Target, a bacterial nucleic-acid-binding protein (the sequence may be one domain of it): MTGIDTNVLVRYITRDHPEQYKAAKRHLESNCTQEDPGYVNVIVLCELAWVLTTAYDAASEEVARVIDQLLRTRQLQIQCRDQVRSALAEHRDSRAGFPDCLIGHLNREEGAGETVTFDQDAAQMGRWRELEW
Starting design, a nanobody numbered sequentially along the chain: QVQLQESGGGLVQAGDSLRLSCAASGRDPGNLAMGWFRQAPGKEREFVAASYLLNKYADSVKGRFTISRNNAKNTVYLQMNSLKPEDTAVYYCVAADPDLYDYVEEASAVEYWGQGTQVTVSS

This is the structural model for those sequences.
């Protein structure tokens, strides 16, 4: 089992570096198998969403489509898969970014009654509260 | 063996909006890049937009047209706003192998073509 770093996924998705795209494709599609999967943790998923949004101007729907494809890739093992699926659904139904949705679902899984934030869009989600200052 | 069914074409006035839809059916349509080409009278087919993971647009439509898709329904949509007479064309739904997505702007990379739907924009 190999861990997958964010930049491998970025090259695979954006294809903006032809040689690194070919290497990423070979690893993700041939070297990773259901018996010997690639591992993607929640830190990588959040960083990926941020990079696509800020550096590649990806729209919310495009980020959602990327996360959904990773969840459907059988040779990838996704950390906290159930919380990632729930965060993806919330991201599609709200103005909140995917990382904020995932933060909330991970906190809830650990028994947090609410998540506090200064972000007005995130505060619209259930069990979130905007901190006053 | 993928079949593409377009809908939503018609006659509109300049400045109007139209929404095209395309449903894919047949064997394993869910992992294709999907998009739109158009052909004006007397011209060659030209790329309009495509969607796989990230979207692509022709420069001539950027900011006016928006591609979207519903993977559960294997359907791609083209929202066309601020239509101009030069947008008058037959619009073809297309599908391509994801491995060829870098070349999807070229007709030669397209694997499947729909029948086309006429969009006419009058002055």
């Amino acid at each position: 089992m190999t861990g997958i770093d964010t930049n491998v996924l970025v090259r695979y998705i954006t294809r903006d570096h032809p040689e690194q795209y070919k290497a990423a494709k070979r690893h993700l599609e041939s070297n990773c198998t259901q018996e010997d999967p690639g591992y993607v943790n929640v830190i990588v998923l959040c960083e990926l969403a941020w990079v696509l949004t800020t550096a590649y101007d990806a729209a919310s729907e495009e980020v959602a489509r990327v996360i959904d494809q990773l969840l459907r890739t059988r040779q990838l093992q996704i950390q906290c898969r159930d919380q990632v699926r729930s965060a993806l659904a919330e991201h599609r139904d709200s103005r909140a970014g995917f990382p904020d949705c995932l933060i909330g679902h991970l906190n809830r899984e650990e028994g947090a009654g609410e998540t506090v934030t200064f972000d007005q869009d995130a505060a619209q989600m259930g069990r979130w509260r905007e901190l006053e200052w | 063996q993928v079949q593409l069914q377009e809908s939503g074409g018609g006659l509109v006035q300049a400045g109007d909006s139209l929404r095209l839809s395309c449903a894919a059916s047949g064997r394993d349509p869910g992992n294709l890049a999907m998009g739109w080409f158009r052909q004006a009278p007397g011209k060659e087919r030209e790329f309009v937009a495509a969607s796989y993971l990230l979207n692509k647009y022709a420069d001539s439509v950027k900011g006016r047209f928006t591609i979207s898709r519903n993977n559960a329904k294997n359907t791609v949509y083209l929202q066309m706003n601020s239509l101009k007479p030069e947008d008058t064309a037959v619009y073809y739904c297309v599908a391509a192998d994801p491995d060829l997505y870098d070349y999807v702007e070229e007709a030669s990379a397209v694997e499947y073509w729909g029948q086309g739907t006429q969009v006419t924009v009058s002055s």
The structures and outcomes below are all computed, not measured: they are likely effects according to a structural model, and no experiment has verified them.

The starting design is the first parent. What happens when N55, in the binder's CDR2 loop, becomes histidine, the swap N55H?

Prediction: N55H is strongly disfavored by the calculation, and the parent stays as it is. In the parent, N55 does several jobs at once. Its backbone hydrogen-bonds to the target's E62, its side chain hydrogen-bonds to the target's R65, and it also packs against E62. With H55, the model finds no placement it can trust, so there are no new contacts to read. One plausible reason is size: histidine's ring is bulkier than asparagine's small amide, and this spot may have little room to spare.

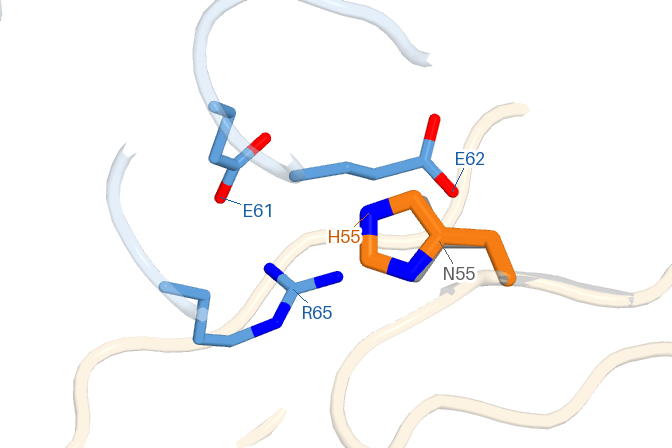
Close-up of N55H, with the old side chain in gray, the new one in orange and the target's E61, E62 and R65 in blue. Here and below, any dashes link polar atoms that lie close in one sampled model; the text follows the consensus of the predictions, so the two can differ.

Two positions earlier in CDR2 sits L53. How does the parent respond to L53I, which trades one greasy side chain for another of the same size?

Prediction: a large loss. L53 lies against the target's I13, V66 and Q69, while its backbone hydrogen-bonds to R65. I53 has no reliable modelled position, so which of these contacts would survive is unknown. Since leucine and isoleucine match in size and greasiness, the difference probably lies in shape: isoleucine branches right beside the backbone, and leucine branches one carbon further out. The parent is unchanged.

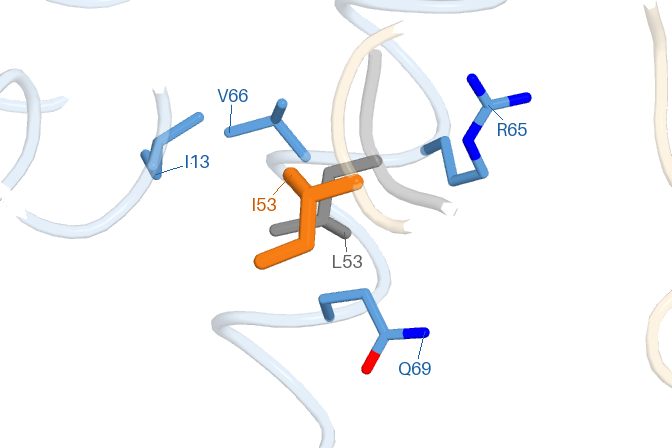
Close-up of L53I, with the target's I13, R65, V66 and Q69.

Now move to CDR3, the long loop. Y101 is already aromatic; what does the larger aromatic of Y101W do?

Prediction: a plain gain, so this variant becomes the new parent and W101 is carried forward. Y101 makes only slight contact with the target's R15, whereas W101 packs against both T14 and R15. Tryptophan's broader aromatic surface probably helps it cover more of the target here. Other contacts shift as well. The binder's D99 now forms a salt bridge with R15 in addition to the one it had with K25, and hydrogen-bonds to the target's Y21. D102 comes to rest against D16. In exchange, L54 gives up its packing on T14 and E62 and keeps only I13.

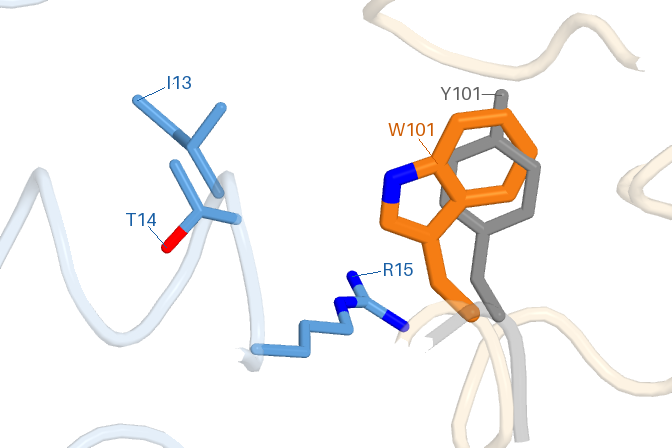
Close-up of Y101W, with the target's I13, T14 and R15.

Does a small polar side chain in CDR1 matter? The variant is G30S, which puts a hydroxyl group where there was no side chain at all.

Prediction: G30S is tolerated, with no real change in rank, so it is not carried forward. Neither G30 nor S30 makes a lasting contact with the target. The one recorded difference is elsewhere, where W101 no longer packs on R15, and that comes without a clear penalty. A position this detached from the interface probably has little direct say in predicted binding.

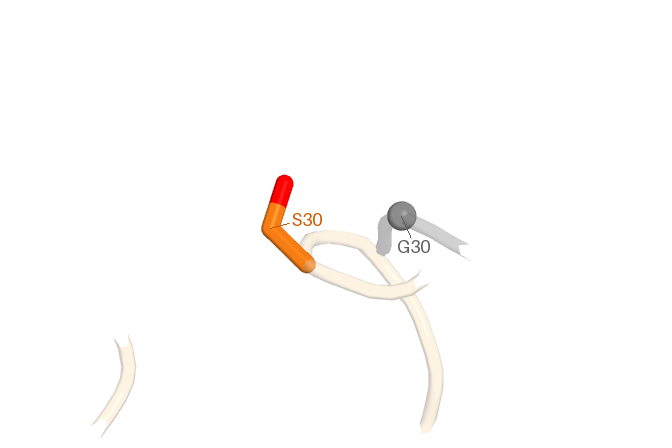
Close-up of G30S, where no target residue is near enough to be drawn.

Back in CDR3, what if the acidic D99 is made greasy by the swap D99L?

Prediction: damaging, by a wide margin. In the parent, D99 forms salt bridges with the target's R15 and K25, hydrogen-bonds to Y21 and packs against it. Leucine is uncharged and cannot form a salt bridge, which likely leaves two positive target residues without their partner. The model offers no dependable position for L99, so the parent keeps D99.

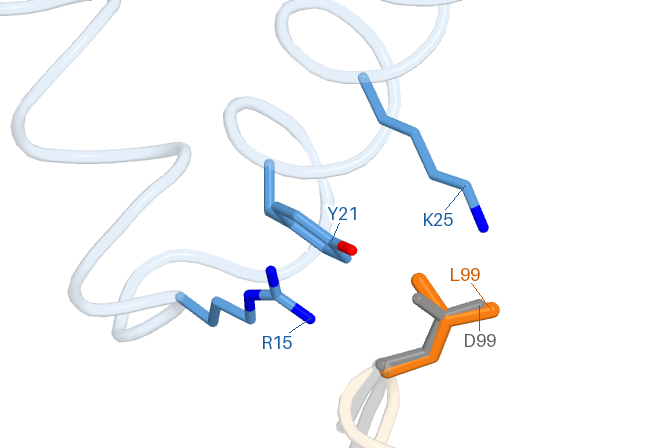
Close-up of D99L, with the target's R15, Y21 and K25.

Some variants change several residues together. How does the parent fare with L53W, L54H and N55E in CDR2 plus D99Q in CDR3?

Prediction: the combination is heavily disfavored, and none of it is kept. The four parent residues cover much of the interface: L53 on I13 and Q69, L54 on I13, N55 with E62 and R65, and D99 with R15, K25 and Y21. L53 also has its backbone hydrogen bond to R65. None of the four replacements can be placed with confidence. Q99 is polar but uncharged, so it too would lose the salt bridges, yet the test cannot say how much of the loss belongs to any one swap.

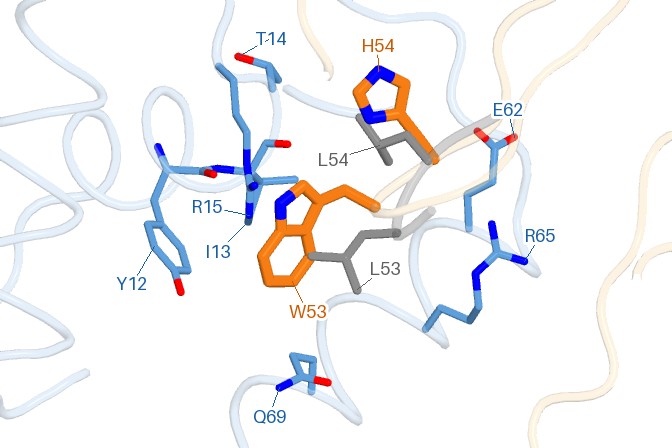
Close-up of L53W and L54H, with the target's Y12, I13, T14, R15, E62, R65 and Q69.

At the start of CDR3, A96 is a small residue. Does lengthening it, with A96M, shift the balance?

Prediction: no meaningful change, and the parent stands. Neither A96 nor M96 has a steady contact with the target, but the modelled contacts around them rearrange. L54 regains its packing on T14 and E62, and the framework residue R69 packs on R65. Meanwhile D99 loses its salt bridge with R15 and its hydrogen bond to Y21, and D102 moves off D16. These gains and losses may roughly offset one another, though the contacts alone do not prove it.

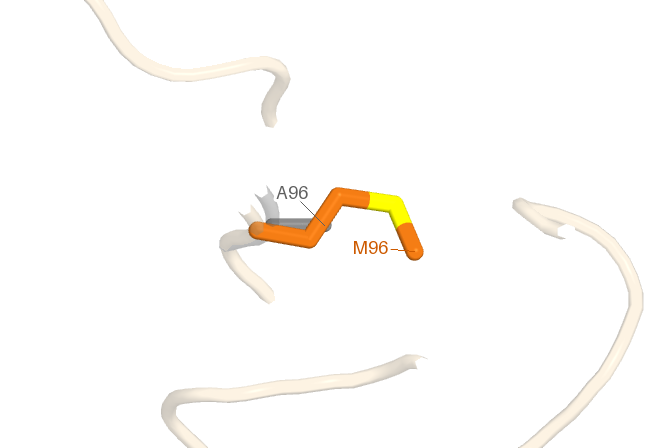
Close-up of A96M, where no target residue is near enough to be drawn.

Another group of four spans both loops: L54Y and N55K in CDR2, D99P and Y103A in CDR3. What does the parent make of them together?

Prediction: a large loss for the set, which is dropped. L54 had been packing on I13, N55 bonding with E62 and R65, and D99 pairing with R15 and K25. Y103 was the minor player, just grazing P18. No replacement has a trustworthy pose. P99 is uncharged, so the salt bridges would go once more, but the shares of blame cannot be separated.

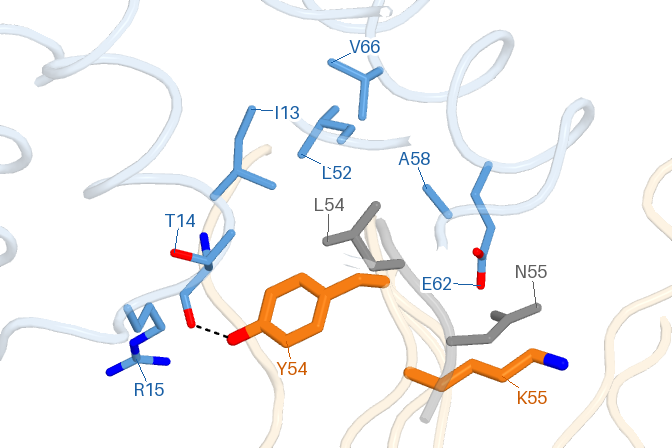
Close-up of L54Y and N55K, with the target's I13, T14, R15, L52, A58, E62 and V66.

G30S returns here in company. Can the parent accept G30S, Y52F in CDR2, and D102W and S108E in CDR3, all at once?

Prediction: this variant is far worse than the parent, which remains in place. G30 and S108 have no steady contact with the target. Y52 hydrogen-bonds to R65 through its backbone, a kind of bond that does not depend on the hydroxyl group that phenylalanine lacks. D102 packs on R15 and D16. The new side chains have no reliable placement, so the contacts do not identify a culprit. G30S alone was tolerated, which makes it an unlikely sole cause.

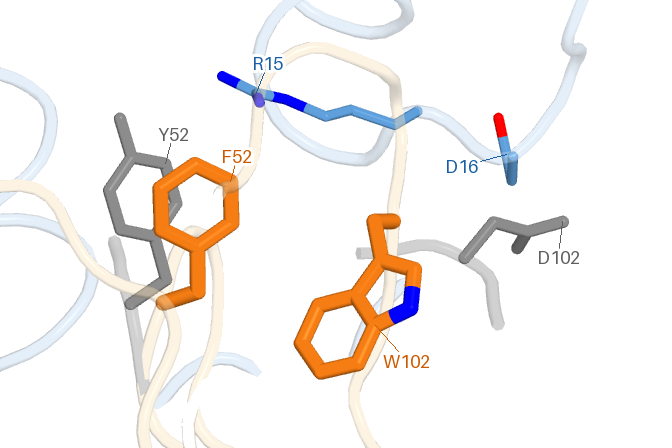
Close-up of D102W and Y52F, with the target's R15 and D16.

Toward the far end of CDR3 sits V110. What does the longer, more flexible side chain of V110M bring?

Prediction: V110M is tolerated, ranking about level with the parent, and is not adopted. Neither V110 nor M110 holds a steady contact with the target. D102 stops packing on D16, evidently at little predicted cost. As with G30 and A96, distance from the target is probably why the swap matters so little.

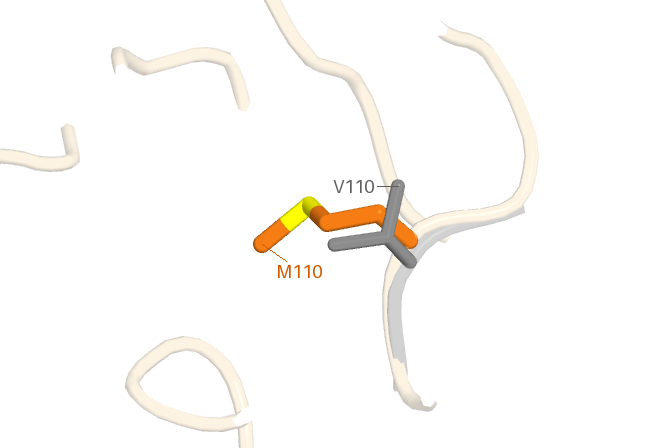
Close-up of V110M, where no target residue is near enough to be drawn.

D99 has been tried as leucine. Would an aromatic ring, in D99F, fare differently?

Prediction: no, the swap is again strongly disfavored. The parent's D99 still has its salt bridges to R15 and K25 and its contacts with Y21, and F99 has no modelled position worth trusting. Phenylalanine is larger than leucine but just as uncharged. That both fail by a wide margin suggests that this position needs its negative charge more than greasy surface. D99 stays.

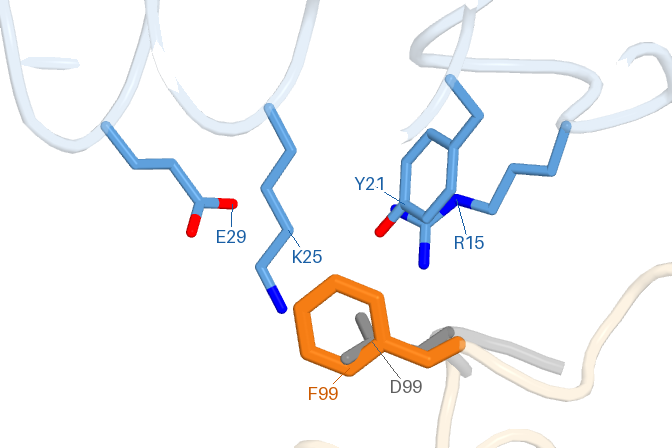
Close-up of D99F, with the target's R15, Y21, K25 and E29.

If a negative charge suits position 99, does one also suit position 54 in CDR2? The variant is L54D.

Prediction: a large loss, and the parent keeps its leucine. L54 packs on the target's I13, a greasy side chain. Aspartate is charged and prefers water, so it is probably a poor partner for I13. The model cannot settle D54 into a dependable pose. The same side chain can thus be an asset in one loop and a liability in another, depending on what it faces.

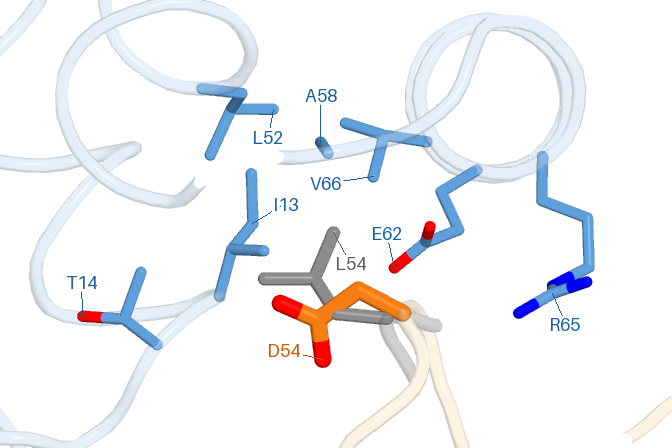
Close-up of L54D, with the target's I13, T14, L52, A58, E62, R65 and V66.

The next variant makes four swaps across all three loops: P29I in CDR1, Y52F in CDR2, and L100D and D102K in CDR3. What is their joint effect?

Prediction: a plain gain, and all four swaps join W101 in the new parent. Positions 29 and 100 have no steady contact with the target before or after. F52 keeps the backbone hydrogen bond to R65 and now packs on R15. Where D102 packed on R15 and D16, K102 packs on D16 and P18. Replacing a negative side chain with a positive one beside the acidic D16 is a likely contributor, but no variant tests these swaps singly, so the credit belongs to the group.

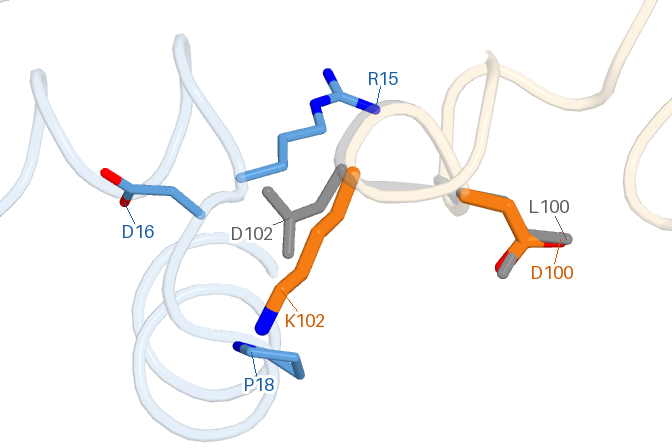
Close-up of D102K and L100D, with the target's R15, D16 and P18.

With that parent in hand, position 54 comes up again. Does L54H, tried on its own, work here?

Prediction: damaging, and by a large margin. L54 still packs on I13 in the new parent, and H54 has no pose the model can stand behind. Histidine is more polar than leucine, so it probably suits the greasy I13 less well. L54 remains.

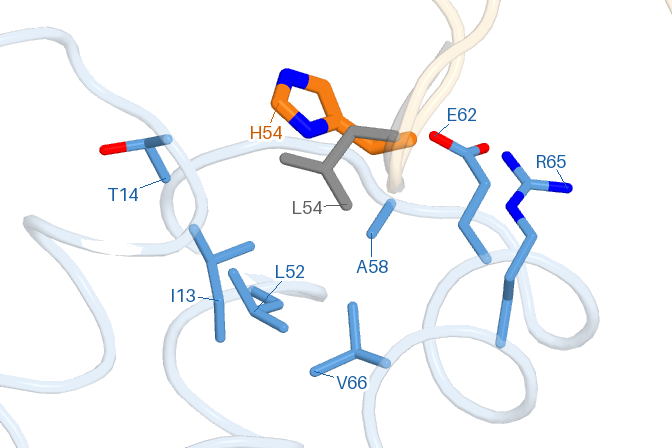
Close-up of L54H, with the target's I13, T14, L52, A58, E62, R65 and V66.

What if CDR2 is reworked more broadly, with F52L, L53Q and L54M, alongside Y103W in CDR3?

Prediction: the calculation strongly disfavors the set, and the parent is retained. F52 had packed on R15, L53 on I13 and Q69, and L54 on I13, with the backbones of F52 and L53 both hydrogen-bonded to R65. Y103 had only a faint contact with P18. The new side chains cannot be placed reliably. Q53 swaps a greasy group for a polar one near I13, which may hurt, but the effect of each swap remains unresolved.

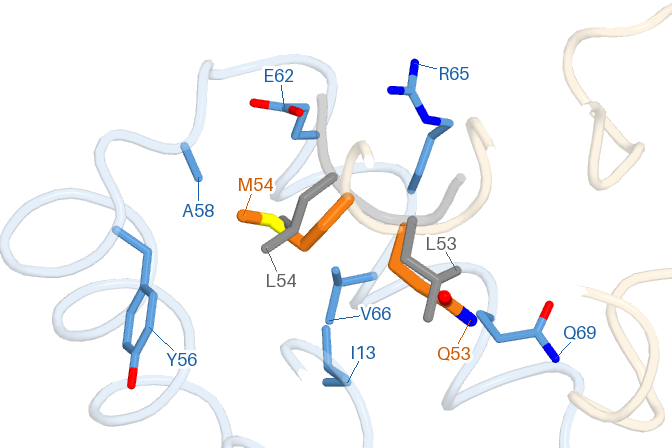
Close-up of L53Q and L54M, with the target's I13, Y56, A58, E62, R65, V66 and Q69.

Position 54 has now been polar, charged and, within a group, methionine. How about a larger greasy side chain on its own, L54F?

Prediction: a large loss, even though this time the model gives a readable pose. F54 packs on six target residues, I13, T14, L52, A58, E62 and V66, where L54 packs on I13 alone. K102 also gains a hydrogen bond to the backbone of D16. On the other side, L53 loses its packing on I13, and N55 loses its packing on E62. The bulkier ring may be crowding out its neighbors, but the contact list does not fully explain so large a drop. More contacts do not guarantee a better prediction.

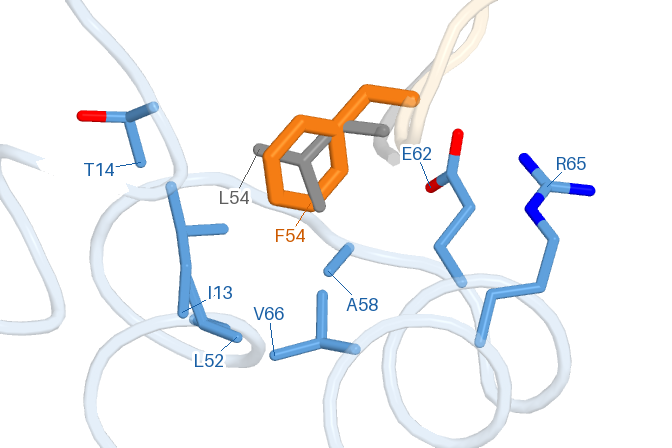
Close-up of L54F, with the target's I13, T14, L52, A58, E62, R65 and V66.

The overall best is therefore the parent that carries Y101W together with P29I, Y52F, L100D and D102K. It is predicted to be far better than the starting design, and its modelled interface is a confident one.

Best design: QVQLQESGGGLVQAGDSLRLSCAASGRDIGNLAMGWFRQAPGKEREFVAASFLLNKYADSVKGRFTISRNNAKNTVYLQMNSLKPEDTAVYYCVAADPDDWKYVEEASAVEYWGQGTQVTVSS

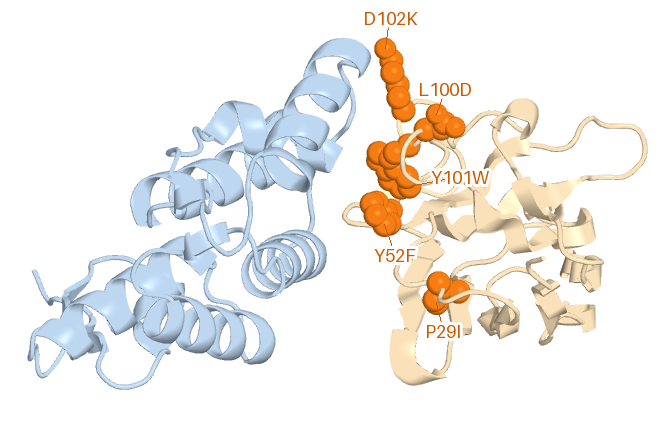
The whole complex of the best design, with the target in pale blue, the binder in pale orange and the side chains that differ from the start as orange spheres.

What does this target want from a binder? The predictions favor two loops working together. In CDR2, they favor leucine at 53 and 54, facing the greasy I13. At 54, aspartate, histidine and phenylalanine each bring a large predicted loss alone, so neither polarity nor extra bulk seems welcome. At 53, even isoleucine is disfavored. Asparagine suits 55, where it bonds with E62 and R65; histidine fails there alone, while glutamate and lysine appear only in losing groups. An aromatic at 52 can pack on R15, though its benefit was never isolated.

In CDR3, the predictions favor a negative charge at 99 to meet R15 and K25. Leucine and phenylalanine both fail there alone, and glutamate, the other acidic choice, was not tried. Tryptophan at 101 is the one gain that a single swap isolates. Lysine at 102, near the acidic D16, is promising but shares its credit with three other swaps.

The things to avoid are uncharged side chains at 99 and casual changes at 53, 54 or 55. Positions 30, 96 and 110 tolerate the single swaps tried, so they offer freedom but no predicted gain so far. Position 103 changed only within losing groups, so its role stays open.